The target was an ArnR1-like winged helix-turn-helix domain-containing protein from Ignicoccus hospitalis, possibly a single domain of it.

Target sequence: MKDLWLLPLLLCFADDPSSAGELSTCLGLPSSRTKTLIYYARKAGYIKKKENTYELTEKGKELVESFEVVERKGKRLKVKGKDGCFLVFVRKRNVKVLRVPCS

The site lay along strands and adjoining loops, where lysines and arginines mixed with hydrophobic residues. A 78-residue minibinder faced it with helices 2 and 4.

Starting binder: MTIEELIDALEASVPKPDEDSIDIGVDAMQKMQEEDISDETFDRAYNAMMAVVDKVGDKVDKEMVEAVKAAFIARKNQ

A model of the two together, with the target as the first chain:
């Protein structure tokens, strides 16, 4: 469950670098909340800044690849990892994570 | 907030629950999944959460509420 709350941000990256504005649109969060997630993702080494954009590091790609997105509905994800399944909710002020049954 | 503080807040919201009540319940469950807690502590949270779910109606996204409810039920049945 450590750092799983950053997953919605990391899933916004395709093969291309992304601006903070593009990430805000993808997450459905205000700029200030998006910048908070970016800060923590950079600090943890999952993304890096490249000029006016951000891109996944190899560590970030590894985190994304370690989970299978089982279901996505709006701001809610259900993901399966090696240690179980989780619900990840993008809320107004933060991202919440709950362990849930896989079935 | 501590698990006990979150459960107290959740219980206090039962007479007139809203979206914040669901968020409080999710925060409590998240902490209970991270800590060792007694069955009695979980049962307080469970009973409060079920009461909230019954009364919140359509003020909160139904699929989110059902997903959170399922998480509480799954833990209850462990």
């Amino acid at each position: 469950m450590k750092d799983l709350w950053l997953l919605p941000l990391l899933l916004c990256f395709a093969d291309d670098p992304s601006s903070a504005g593009e990430l805000s649109t993808c997450l459905g969060l205000p700029s200030s909340r998006t910048k908070t997630l970016i800060y923590y993702a950079r600090k943890a080494g999952y993304i890096k800044k490249k000029e006016n954009t951000y891109e996944l590091t190899e560590k970030g790609k590894e985190l994304v690849e370690s989970f299978e997105v089982v279901e996505r509905k709006g701001k809610r994800l259900k993901v399966k990892g090696k240690d179980g399944c989780f619900l990840v909710f993008v809320r107004k002020r933060n991202v919440k994570v709950l362990r849930v049954p896989c079935s | 907030m501590t698990i006990e503080e979150l459960i107290d807040a959740l219980e206090a919201s039962v007479p007139k629950p809203d979206e914040d009540s669901i968020d409080i319940g999710v925060d409590a469950m998240q902490k209970m999944q991270e800590e060792d807690i007694s069955d009695e502590t979980f049962d307080r949270a469970y009973n409060a959460m079920m009461a909230v779910v019954d009364k919140v109606g359509d003020k909160v996204d139904k699929e989110m509420v059902e997903a959170v409810k399922a998480a509480f039920i799954a833990r209850k049945n462990q």

All structures and binding effects here were predicted by computation, and experiments might show something different.

## Design 1: positions 30 and 64

With glutamine 30 to lysine and methionine 64 to leucine, the binder was expected to bind less tightly than the starting design. On helix 2, Gln30 had hydrogen-bonded to the backbone of target Val97, which lysine only grazed. On helix 4, the shorter Leu64 kept target Phe89 but lost Arg91. Either edit could have been responsible.

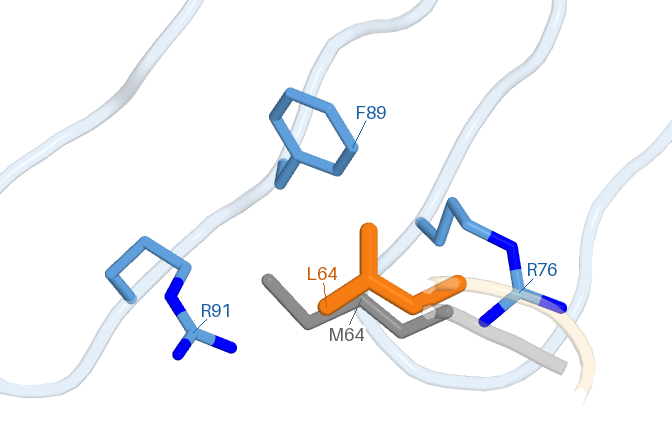
Methionine 64 to leucine near target Arg76, Phe89 and Arg91, with the old side chain gray, the new one orange and target residues blue. These views use one predicted model apiece and draw its polar contacts as dashes; the description keeps to bonds found in a majority of the models.

## Design 2: position 60

With valine 60 to glutamate introduced, predicted affinity rose sharply. Val60, on helix 4, had made no lasting contact, whereas glutamate lay against target Lys73 and formed a backbone hydrogen bond with Arg76. An acid probably suited this basic patch. Helix 2 also gained contacts with target Arg91, though it lost others. This became the running best.

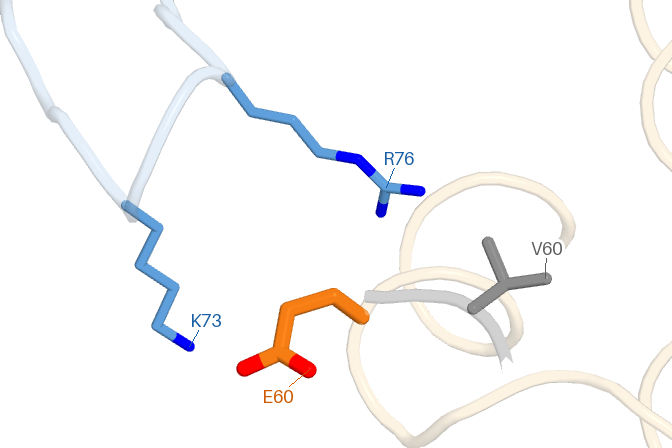
Valine 60 to glutamate near target Lys73 and Arg76, with the old binder overlaid on the new pose.

## Design 3: position 71

Alanine 71 to methionine gave predicted affinity on a par with the running best. This helix 4 position extended its reach from target Val100 to Arg99 and Pro101, but the extra packing brought no evident benefit, and alanine stayed.

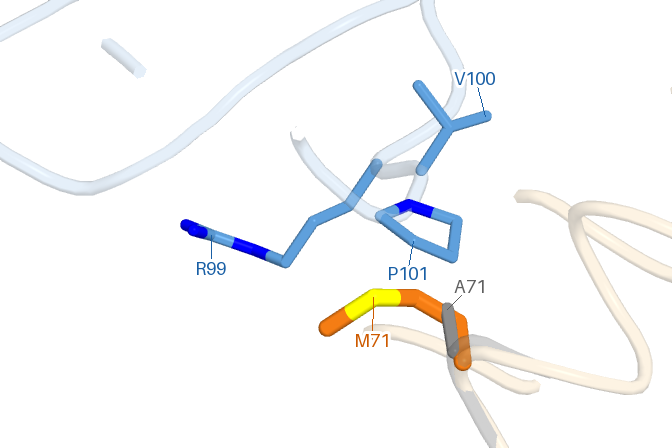
Alanine 71 to methionine beside target Arg99, Val100 and Pro101.

## Design 4: position 23

With aspartate 23 to tyrosine, the design was predicted to rank below the running best. Asp23, on helix 2, had formed salt bridges with target Arg91 and Lys92. Tyrosine touched both but carried no charge, suggesting that bulk could not replace ion pairing.

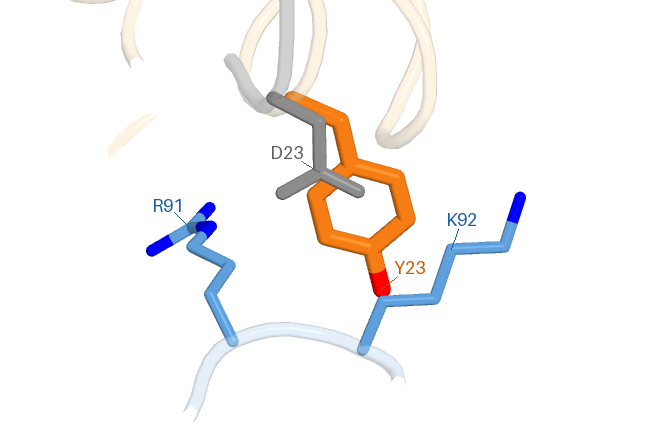
Aspartate 23 to tyrosine beside target Arg91 and Lys92.

## Design 5: position 30

For glutamine 30 to histidine, the computed binding verdict was neutral. Histidine gave up packing against target Val97 and Leu98 but preserved the hydrogen bond to the Val97 backbone, which may therefore have been the more important interaction. Glutamine was retained.

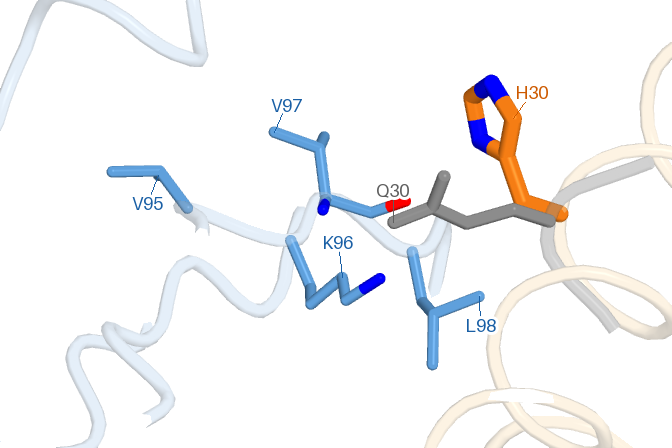
Glutamine 30 to histidine along target Val95, Lys96, Val97 and Leu98.

## Design 6: positions 26 and 71

With valine 26 to phenylalanine and alanine 71 to glutamate, the binder was expected to bind more tightly. On helix 2, Phe26 kept valine's contacts with target Phe89 and Lys96 and added Leu98, plausibly covering that largely hydrophobic surface better. Glu71 spanned target Arg99 to Pro101, where alanine had met only Val100. Binder Asp23 also engaged target Lys96. The edits could not be credited separately, and both joined Glu60 in the running best.

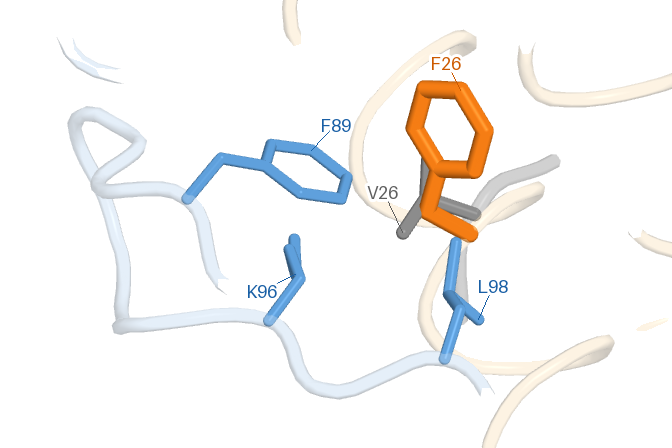
Valine 26 to phenylalanine among target Phe89, Lys96 and Leu98.

## Design 7: positions 23 and 68

With aspartate 23 to glutamate and valine 68 to glutamate introduced, predicted affinity fell steeply, and the binder could not be placed reliably on the target. Asp23 had engaged target Arg91, Arg93 and Lys96, while Val68, on helix 4, had rested against target Leu98. A charge at that hydrophobic contact may have been costly, but there were no trustworthy new contacts to check.

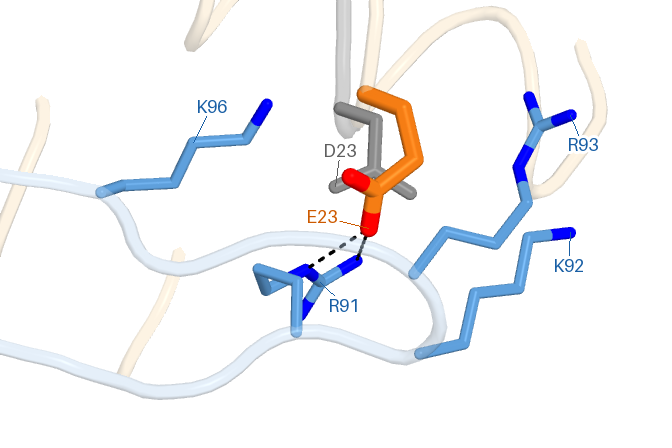
Aspartate 23 to glutamate with target Arg91, Lys92, Arg93 and Lys96.

## Design 8: positions 22 and 75

Isoleucine 22 to tyrosine with arginine 75 to glutamate gave a predicted loss of affinity. On helix 4, Glu75 replaced a like-charge approach to target Arg99 with a salt bridge. On helix 2, Tyr22 touched target Arg91 as isoleucine had. However, neighbouring Asp23 lost its packing against target Arg91 and Lys96 and its backbone hydrogen bond with the latter, perhaps outweighing the new bridge.

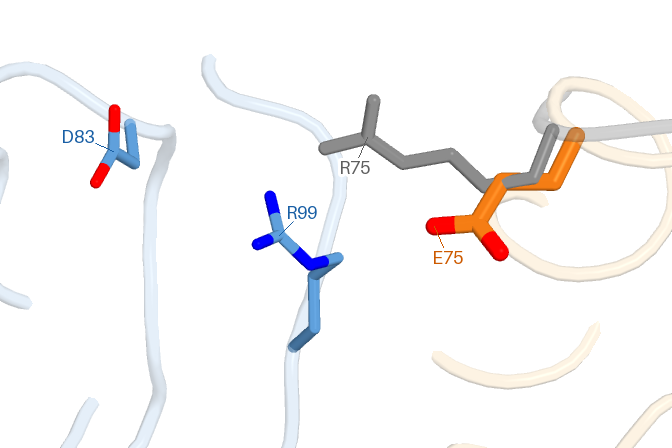
Arginine 75 to glutamate near target Asp83 and Arg99.

## Design 9: positions 30 and 71

With glutamine 30 to phenylalanine and glutamate 71 to isoleucine, the design was predicted to rank far below the running best. Phe30 lay along target Lys96 to Leu98, but its ring could not supply the hydrogen bond to Val97. Ile71 kept only target Val100, and binder Glu19 and Asp23 lost backbone hydrogen bonds too. These polar losses were a plausible cause, though neither edit was isolated.

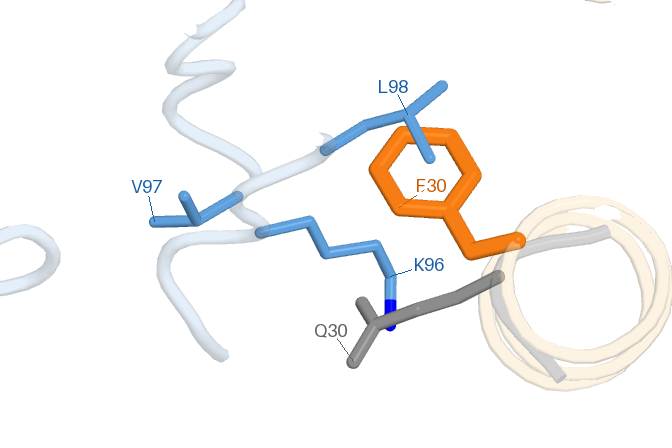
Glutamine 30 to phenylalanine near target Lys96, Val97 and Leu98, with the old binder overlaid on the new pose.

## Design 10: position 75

For arginine 75 to lysine, the modelled effect on binding was neutral. Arg75 had sat near the similarly charged target Arg99, while lysine made no persistent contact. Any repulsion was apparently minor, and arginine stayed.

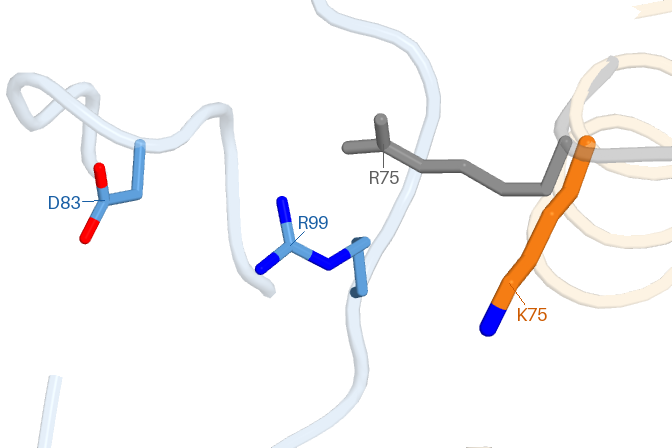
Arginine 75 to lysine near target Asp83 and Arg99.

## Design 11: position 20

With aspartate 20 to glutamate, the binder was expected to bind about as tightly. Asp20, on helix 2, had only brushed target Arg93, and the longer glutamate formed a salt bridge with it. The contacts did not explain why this brought no gain, and the edit was dropped.

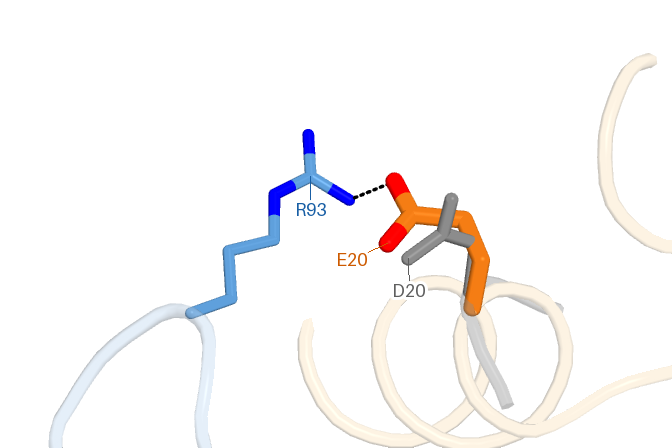
Aspartate 20 to glutamate beside target Arg93.

## Design 12: position 60

With glutamate 60 to aspartate introduced, predicted affinity held steady. Both acids lay against target Lys73 and formed a salt bridge with it, so charge seemed to matter more than length here. Glu60 stayed.

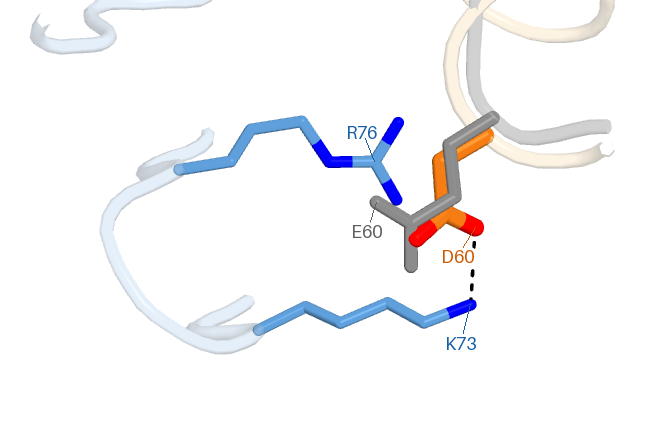
Glutamate 60 to aspartate near target Lys73 and Arg76.

## Design 13: positions 64 and 75

Methionine 64 to glutamate with arginine 75 to tryptophan gave a predicted drop in affinity. Met64 had touched target Arg76, Leu87 and Phe89. Glutamate gained a salt bridge with Arg76 but lost Phe89, while Trp75 left target Arg99 and found no steady partner. The reduced hydrophobic contact may have mattered, although the tryptophan could also have contributed.

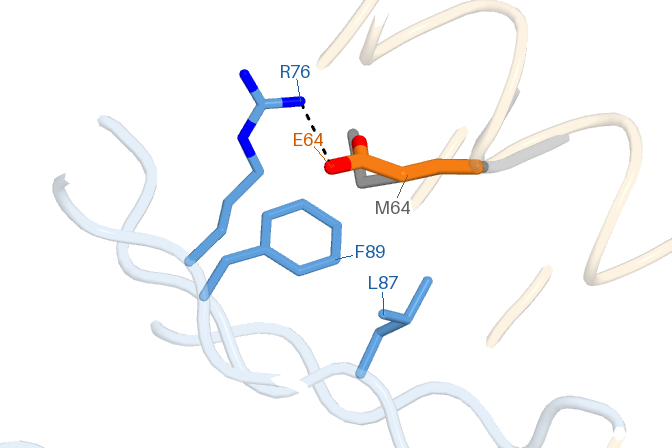
Methionine 64 to glutamate among target Arg76, Leu87 and Phe89.

## Design 14: position 23

With aspartate 23 to glutamate alone, the design was predicted to rank below the running best. The salt bridges with target Arg91 and Lys96 survived, but packing against Arg93 and Lys96 and the backbone hydrogen bond with Lys96 did not. One extra methylene apparently disturbed a close fit. The setback was milder than in design 7, suggesting that Glu68 had added to the damage there.

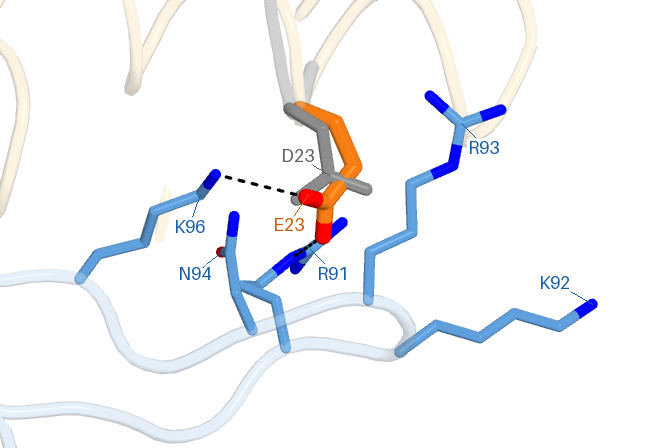
Aspartate 23 to glutamate with target Arg91, Lys92, Arg93, Asn94 and Lys96.

## Design 15: position 71

For glutamate 71 to aspartate, the predicted binding verdict was neutral. Aspartate kept the contacts with target Arg99, Val100 and Pro101 and added a salt bridge with Arg99. Either acid seemed to fit, and Glu71 stayed.

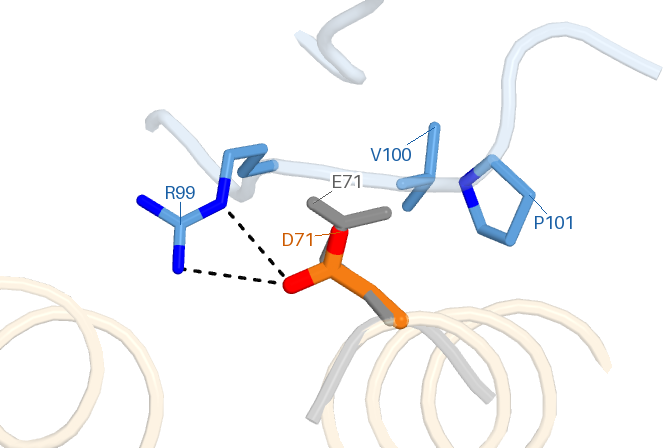
Glutamate 71 to aspartate beside target Arg99, Val100 and Pro101.

## Design 16: position 75

With arginine 75 to serine, the binder was expected to bind about as tightly as before. Serine removed the positive charge near target Arg99 and made no stable contact, again suggesting that this position mattered little. The edit was not kept.

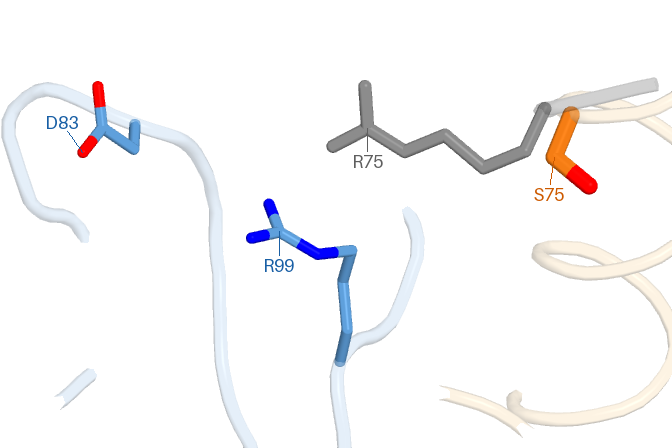
Arginine 75 to serine near target Asp83 and Arg99.

## The resulting binder

Design 6 was the overall best, carrying valine 26 to phenylalanine, valine 60 to glutamate and alanine 71 to glutamate. Its interface was modelled with confidence, and its predicted binding was far better than at the start.

Final binder: MTIEELIDALEASVPKPDEDSIDIGFDAMQKMQEEDISDETFDRAYNAMMAVVDKVGDKEDKEMVEAVKAEFIARKNQ

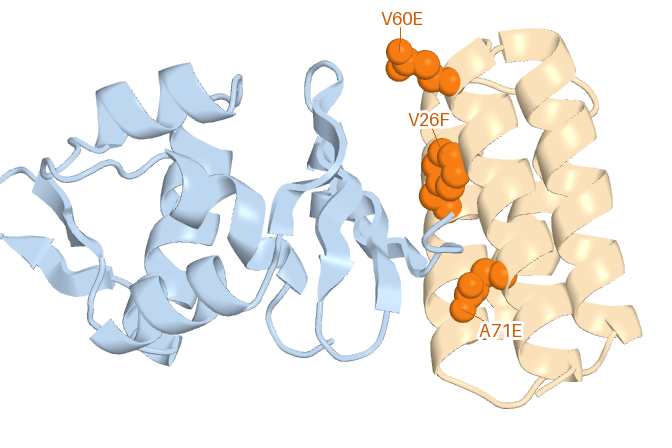
The final complex, with the target pale blue, the binder pale orange and side chains that differ from the start as orange spheres.

The predictions favored a binder with acids around a hydrophobic centre. The clearest gain came from an acid at position 60, facing target Lys73, where either length served. Position 23, facing target Arg91 and Lys96, preferred aspartate, and position 30 appeared to need a hydrogen-bonding side chain for the target's Val97 backbone.

On evidence from paired edits, the predictions also favored hydrophobic Phe26, Met64 and Val68 over target Leu87, Phe89 and Leu98, with an acid at binder position 71. They argued against enlarging Asp23 and, less directly, against losing the hydrogen bond at 30 or placing acids at 64 or 68. Added salt bridges at 20 and 71, or removal of the charge at 75, brought no predicted gain by themselves.